The target was a UrcA family protein: MKKTVLLAGALLASLQSHAVTAQSLPRYDVKAHCREVAAFGGAFSESTMDGCMQMEQSAYDQLKRTFPDLSASMRKHCDEVASFGGHGSYSTLQGCIQMEQSSARRNAGTEFKY

The starting antibody Fv, with heavy (HC) and light (LC) chains each numbered sequentially, was: VH: QVQLKQSDAELVKPGASVKISCKASGYTFEDYLIHWVKQKPEQGLDWIGYIDPDDGDTKYNEKFKDKVTLTADKSSSTASMHLNSLTSEDSAVYFCKRWEGDKEYWGQGTTLTVSS VL: DILMTQSHKFMSTSVGDRVSITCKASQDIFFLLAWYQQKPGRSPKVLIYSAFSRHTGVPDRFTGSGSGTDFTLTISNVQSEDLTDYFCQQYVTAPWTFGVGTKLELK

Backbone model:
Amino acid sequence: MKKTVLLAGALLASLQSHAVTAQSLPRYDVKAHCREVAAFGGAFSESTMDGCMQMEQSAYDQLKRTFPDLSASMRKHCDEVASFGGHGSYSTLQGCIQMEQSSARRNAGTEFKY
Amino acid sequence: QVQLKQSDAELVKPGASVKISCKASGYTFEDYLIHWVKQKPEQGLDWIGYIDPDDGDTKYNEKFKDKVTLTADKSSSTASMHLNSLTSEDSAVYFCKRWEGDKEYWGQGTTLTVSS
Amino acid sequence: DILMTQSHKFMSTSVGDRVSITCKASQDIFFLLAWYQQKPGRSPKVLIYSAFSRHTGVPDRFTGSGSGTDFTLTISNVQSEDLTDYFCQQYVTAPWTFGVGTKLELK
């Protein structure tokens, strides 16, 4: 006996709701991003592909812990920076956040001295 | 379809104030930042700042901080830019814009002419 | 602020030619550079993201290259509709800054 109805649940929410205020980390197409990086200059570089993927994984793992605690406008701002062009990069997202947080900490600790 | 419709051209006198509006349609207004850009002939583009329509949070380019105030009204899906103490240096085309990944949308531009 | 310099305000070319427009950043912007095309009376239209990625629908004759501080937009087989304004933008940090533009003109 053979023909069986396969039930595959729709497991995943649509990635097309990237700008939702649910405070979840955006889902970028990291492989597509890294393929573009690895193909820059004409010839595809496997070592560049591997390095790119490792950097992206490291940034993603760190961001999972910190991204939900950011303000909504900072999340939107840095997502725009990181995803400008389409694919997105977690390394770029992390860099944007670190730069913005460093500036905010300095301003909060700034004290006028006579 | 996503559209940003800006208010009509303005001719104003030095020292006055003006409000340029940007009405958004075709998407959930509060989900995306609205950016503002100034374009003078032969001098290129200047980024003015952004506003988050959800809570009114803003970020300004320091060179416009004392000139410009950004606001957003969720009920009308309209972002507005108020320019004060106008001079001839404020004469320019002003754009609103937003984007989402590779989807970038610009308003049509609003020409401001400051003339005595 | 990061200064974006386009050294040529005007460039003359002919239909069918290859032309290169340059943009220099005053500090490292990595690959976070966009190229825009703007026709008279119109809003800017993005051509290139991430220094080298073409926006959807942009013809293959437009290519971007460079990283760090030196960037180039190359137009091969120039068409009459390409004779307009081009400018670069860095988007690594606020304030986001633009080059003043390069106007392509018919020789």

All structures and binding effects here are computed estimates that would need testing at the bench.

In the first round, HC Leu33 to Asp had a large loss in complex formation as its predicted consequence. This CDR-H1 leucine had rested against target Lys76, His77 and Glu80, and the variant could not be placed reliably. Aspartate probably gave up nonpolar packing while bringing a negative charge close to Glu80.

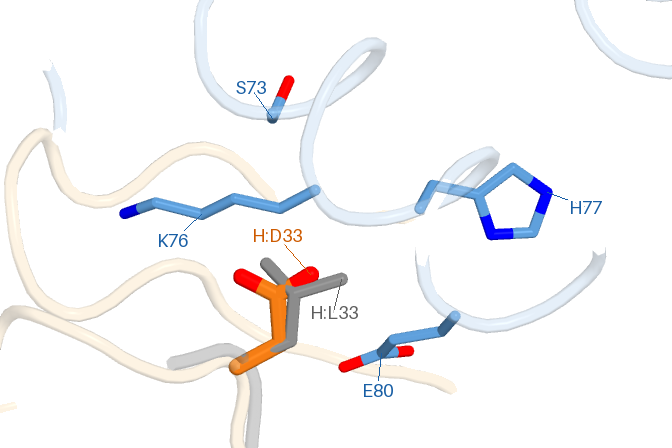
HC Leu33 to Asp laid onto the earlier pose, with the old side chain gray, the new one orange, and target Ser73, Lys76, His77 and Glu80 blue. Each close-up shows one of several predicted models, with close polar atoms joined by dashes; only those that persist from model to model count as bonds in the text.

With LC Tyr49 to Arg and LC Tyr91 to Phe, predicted binding fell far below that of the reference, the best design so far. Both tyrosines, in the framework and CDR-L3 respectively, had contacted target Phe84. No dependable pose emerged; the aromatic surroundings of Phe84 may have been disrupted, but neither substitution was tested alone.

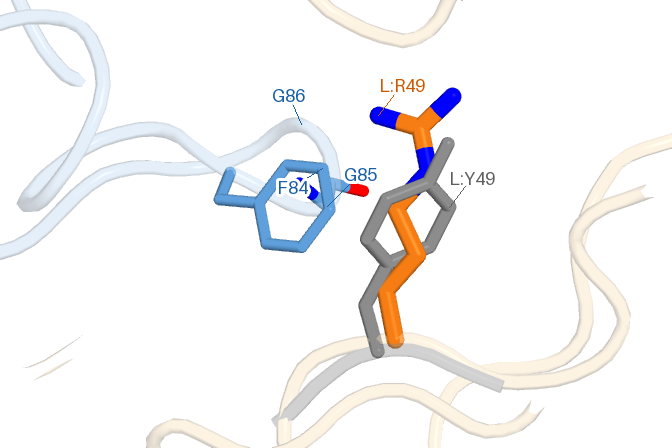
LC Tyr49 to Arg laid onto the earlier pose, beside target Phe84, Gly85 and Gly86.

The binder with HC Asp52 to Arg was expected to bind far less avidly than the reference. This CDR-H2 aspartate had touched target Ser73 and formed a salt bridge with Lys76. The new geometry was uncertain, but reversing the charge presumably turned attraction into repulsion.

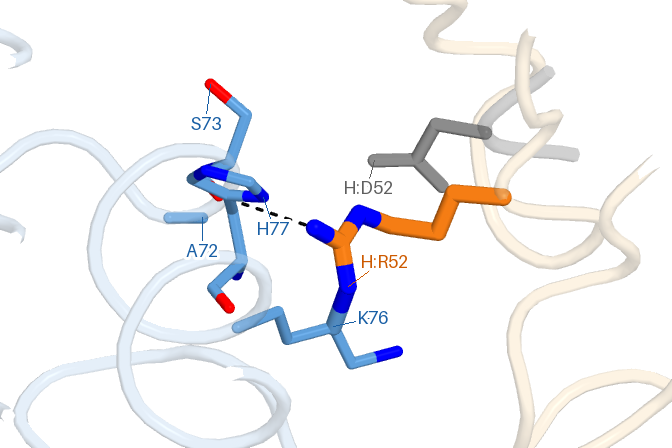
HC Asp52 to Arg, with target Ala72, Ser73, Lys76 and His77.

For HC Gly101 to Tyr with LC Tyr49 to Phe, the computed result was a large loss. The CDR-H3 glycine had only grazed target Ser83 through Gly86, while LC Tyr49 lay against Phe84 and Gly85. Without a trustworthy pose, added bulk and a missing hydroxyl both remained possible causes.

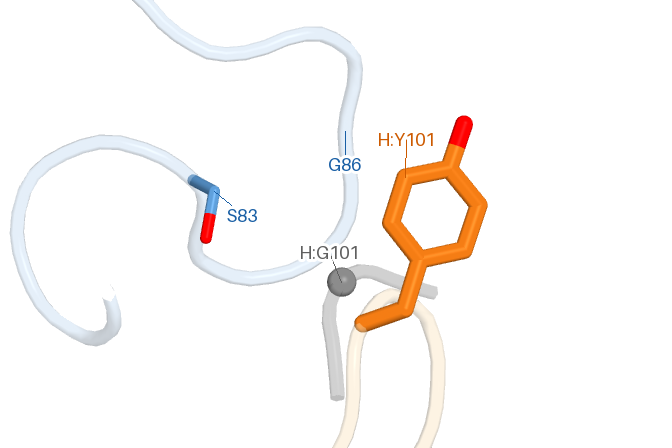
HC Gly101 to Tyr, near target Ser83 and Gly86.

HC Leu33 to Ile carried a heavy predicted cost to complex formation. The variant found no settled position. Since isoleucine keeps leucine's size and hydrophobicity, the fit against target Lys76, His77 and Glu80 seemed to depend on shape.

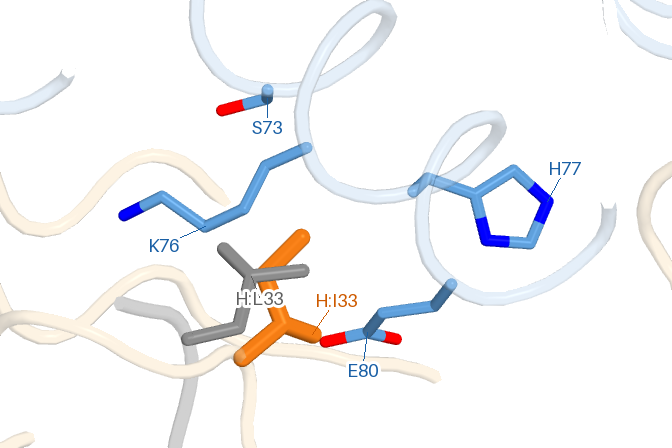
HC Leu33 to Ile, with target Ser73, Lys76, His77 and Glu80.

When HC Leu33 to Val was paired with LC Phe52 to Leu, modelled binding dropped steeply. The new contacts could not be defined. Valine branches near the backbone, like isoleucine, and may have fitted as poorly, but CDR-L2 also lost a ring that had met target Glu36 and Phe40.

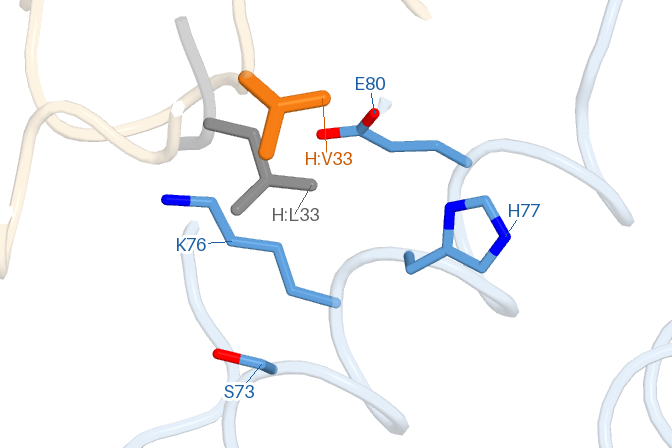
HC Leu33 to Val, with target Ser73, Lys76, His77 and Glu80.

The variant carrying HC Asp52 to Gly and LC Phe52 to Tyr was predicted to bind much less avidly. Glycine could not keep the salt bridge to target Lys76, a plausible cause given the earlier arginine result. The pose was too uncertain to judge the extra hydroxyl near target Glu36 and Phe40.

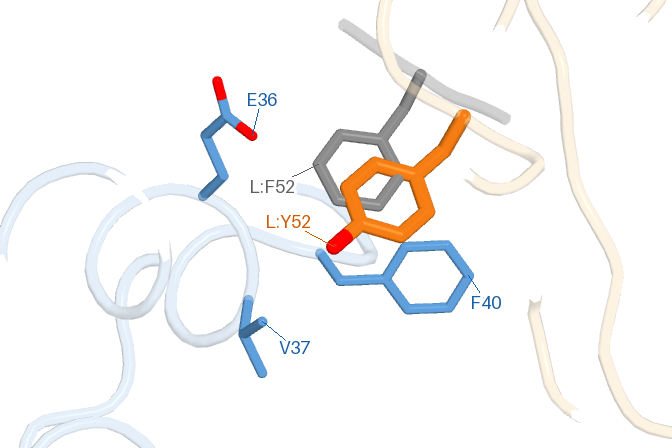
LC Phe52 to Tyr, beside target Glu36, Val37 and Phe40.

Binding was next computed for LC Tyr49 to Arg with LC Tyr91 to Ile, and came out far below the reference. No reliable complex was obtained. Both rings beside target Phe84 were gone, although keeping one at LC position 91 had not rescued the earlier Arg49 variant.

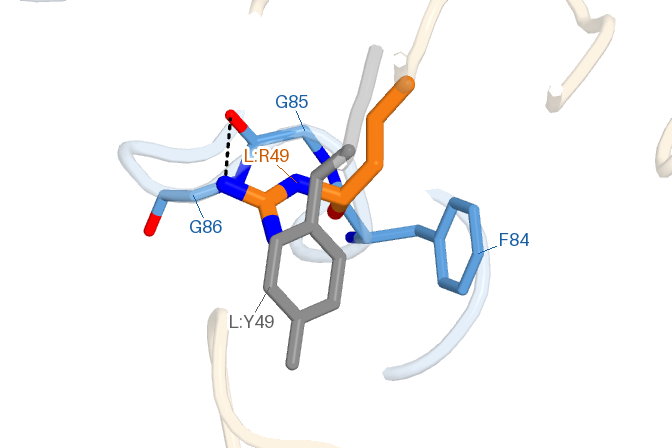
LC Tyr49 to Arg, with target Phe84, Gly85 and Gly86.

HC Asp31 to Phe together with HC Asp102 to Asn meant a predicted loss in complex formation. The former, in CDR-H1, had just brushed target Lys76, and the latter, in CDR-H3, Gly85 and Gly86. Those marginal contacts and an unresolved pose left the result unexplained.

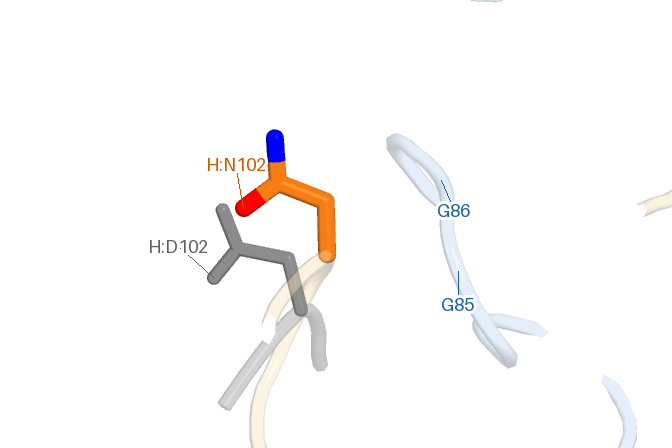
HC Asp102 to Asn, near target Gly85 and Gly86.

With HC Asp31 to Gly and LC Tyr91 to Lys, predicted binding went down sharply. The variant's placement was unclear. Exchanging a ring for a charge beside target Phe84 was probably costly, though glycine might also have loosened CDR-H1.

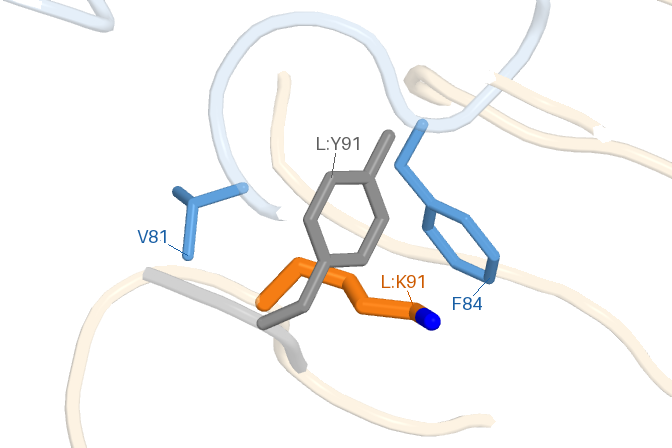
LC Tyr91 to Lys laid onto the earlier pose, with target Val81 and Phe84.

The binder with HC Trp99 to Gln and HC Gly101 to Arg was expected to bind more avidly, and became the new reference. In CDR-H3, Gln99 still met target Phe84 but gave up tryptophan's packing on Glu80 and hydrogen bond to its backbone. Where glycine had hardly reached the target, Arg101 lay against Tyr28 and Ser83, hydrogen-bonded to the Arg27 backbone, and made a main-chain hydrogen bond with Gly85.

Elsewhere, LC Tyr49 gained a hydrogen bond to the target Gly85 backbone, and LC Ser53 lost its bond to Glu36. Arginine's reach offered an attractive explanation, but the gain belonged to the pair.

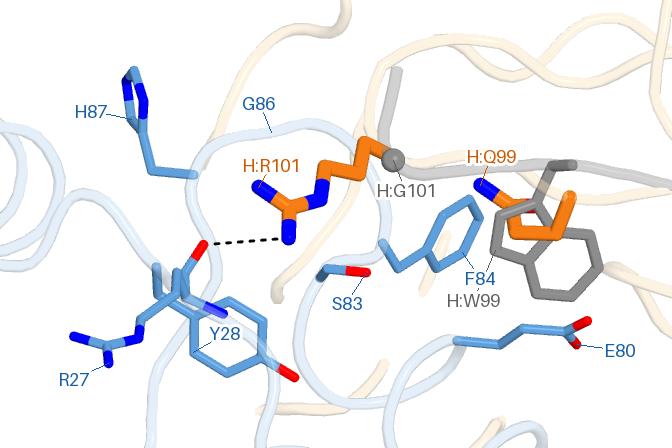
HC Gly101 to Arg and HC Trp99 to Gln, among target Arg27, Tyr28, Glu80, Ser83 and Phe84.

For HC Asp102 to Leu, the computed result was a loss against this reference. Either side chain only skimmed target Gly85 and Gly86, and HC Arg101 even gained a salt bridge to target Asp79 and a main-chain bond to Gly86. The contacts did not explain the decline.

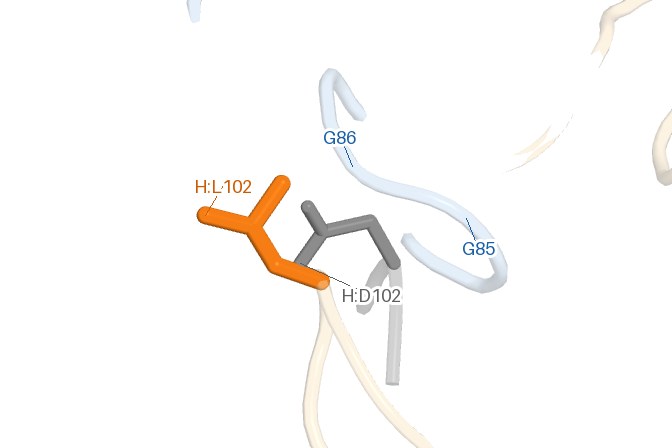
HC Asp102 to Leu, near target Gly85 and Gly86.

HC Tyr50 to Leu with LC Tyr49 to Asn brought a large predicted loss in complex formation. The CDR-H2 tyrosine had leaned on target His77, and the LC tyrosine on Phe84 and Gly85. No convincing pose remained, perhaps because the smaller side chains could not replace those broad faces.

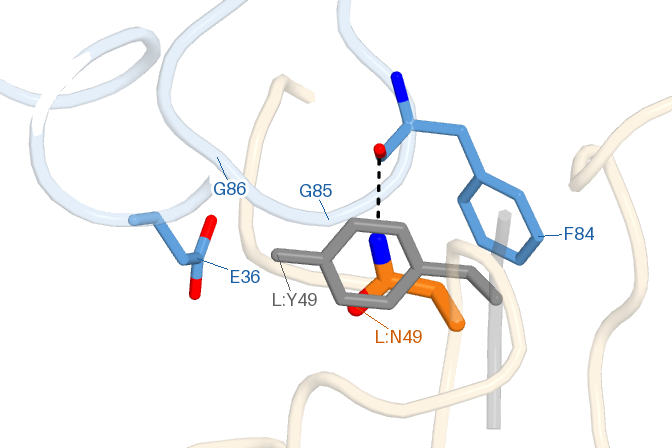
LC Tyr49 to Asn, with target Glu36, Phe84, Gly85 and Gly86.

On changing LC Ala94 to Leu, predicted binding went up, and the substitution joined the reference. The CDR-L3 alanine had scarcely reached target Glu100. Leucine packed against both His77 and Glu100, with a backbone hydrogen bond to the latter, while HC Leu33 picked up contact with target Ser73. The larger side chain apparently filled unused space.

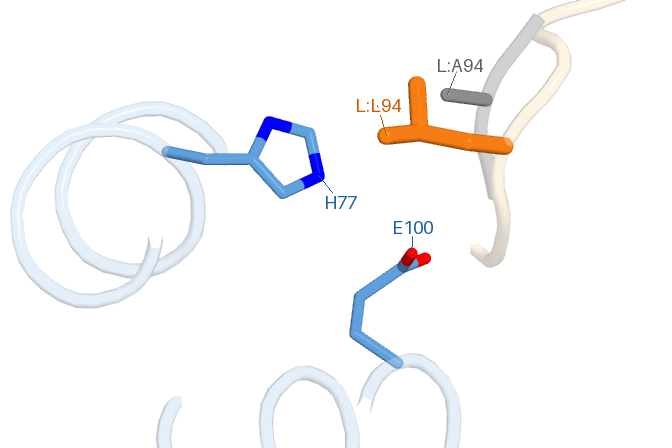
LC Ala94 to Leu, beside target His77 and Glu100.

The variant with HC His35 to Asn and LC Tyr49 to Phe was expected to bind far less avidly. The shorter asparagine in CDR-H1 lost the hydrogen bond to target Glu80; phenylalanine kept its packing but lost the bond to the Gly85 backbone. HC Leu33 and HC Asp52 also slipped off target Glu80 and Ser73 respectively, although HC Glu104 gained contact with Phe84. Either missing hydrogen bond could have mattered.

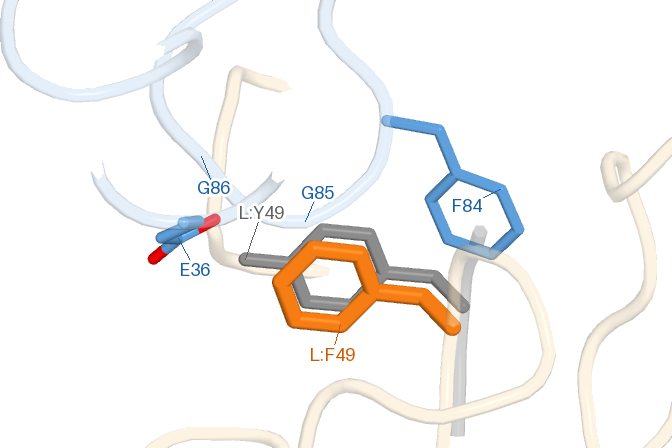
LC Tyr49 to Phe, with target Glu36, Phe84, Gly85 and Gly86.

Binding computed for LC Leu32 to Phe was weaker than the reference. This CDR-L1 position kept its contact with target Thr92 and added Val81, while HC Asp52 lost its packing on Ser73. The ring may have nudged the whole interface, though the contacts gave no firm answer.

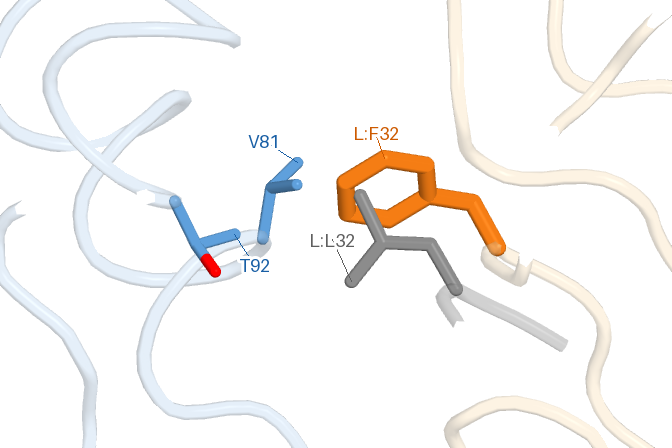
LC Leu32 to Phe, beside target Val81 and Thr92.

HC Asp57 to Asn made essentially no predicted difference to complex formation and was not kept. Both residues at this CDR-H2 position touched and hydrogen-bonded to target Ser73, suggesting that the charge was dispensable.

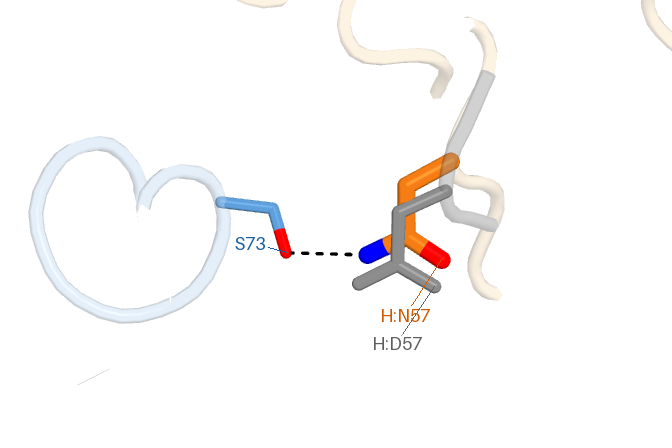
HC Asp57 to Asn, next to target Ser73.

With HC Arg101 to Tyr and LC Thr93 to Ser, modelled binding went down. Tyrosine preserved the contacts with target Tyr28, Ser83 and Gly85 but not the hydrogen bond to the Arg27 backbone. In CDR-L3, serine settled against target Met99, which threonine had only grazed, and framework LC Val46 lost contact with Phe84. The missing Arg27 bond was a plausible cause, though not an isolated one.

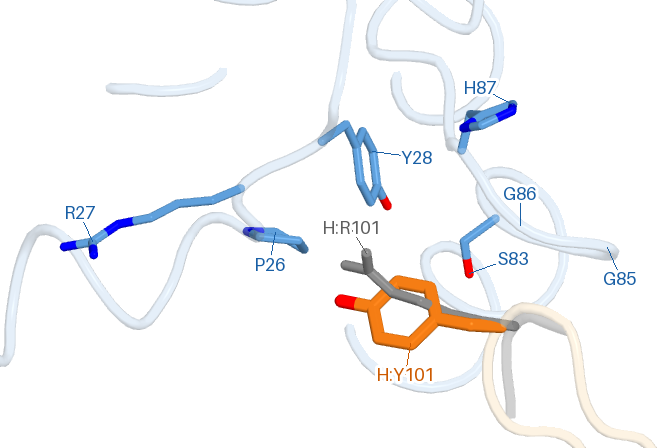
HC Arg101 to Tyr, among target Arg27, Tyr28, Ser83 and Gly85.

The best design combined HC Trp99 to Gln, HC Gly101 to Arg and LC Ala94 to Leu. Its interface was modelled with confidence, and its predicted binding was far better than at the start.

Its sequence was: VH: QVQLKQSDAELVKPGASVKISCKASGYTFEDYLIHWVKQKPEQGLDWIGYIDPDDGDTKYNEKFKDKVTLTADKSSSTASMHLNSLTSEDSAVYFCKRQERDKEYWGQGTTLTVSS VL: DILMTQSHKFMSTSVGDRVSITCKASQDIFFLLAWYQQKPGRSPKVLIYSAFSRHTGVPDRFTGSGSGTDFTLTISNVQSEDLTDYFCQQYVTLPWTFGVGTKLELK

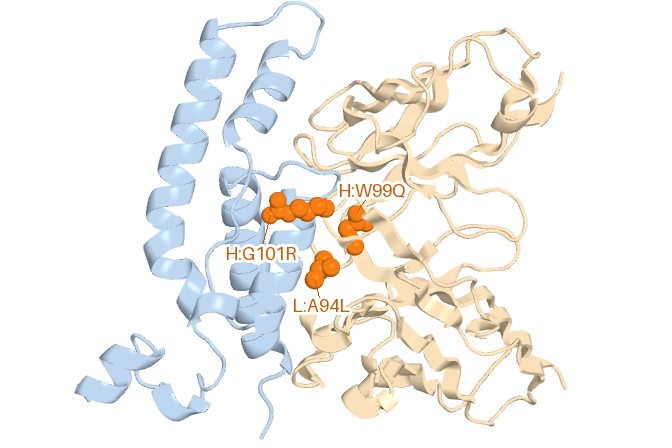
The final complex, with the target pale blue, the binder pale orange and the substituted side chains as orange spheres.

Overall, the predictions favored surrounding target Phe84 with LC Tyr49 and LC Tyr91, supported by LC Ala34 and LC Val46. Along the target helix from Ser73 to Glu80, they favored leucine at HC 33 and an acid at HC 52 facing Lys76, while HC 57 accepted either aspartate or asparagine. Paired substitutions also suggested keeping a hydrogen-bonding histidine at HC 35 and rings at HC 50 and LC 52.

The predicted gains came where small residues had fallen short of the target: arginine at HC 101, alongside glutamine at HC 99, reached Arg27 and Tyr28, and leucine at LC 94 reached His77 and Glu100. The predictions argued against β-branched or acidic residues at HC 33, losing the Lys76 salt bridge, phenylalanine at LC 32 and leucine at HC 102. They also disfavored replacing the tyrosines around Phe84, though those were only ever changed in combination.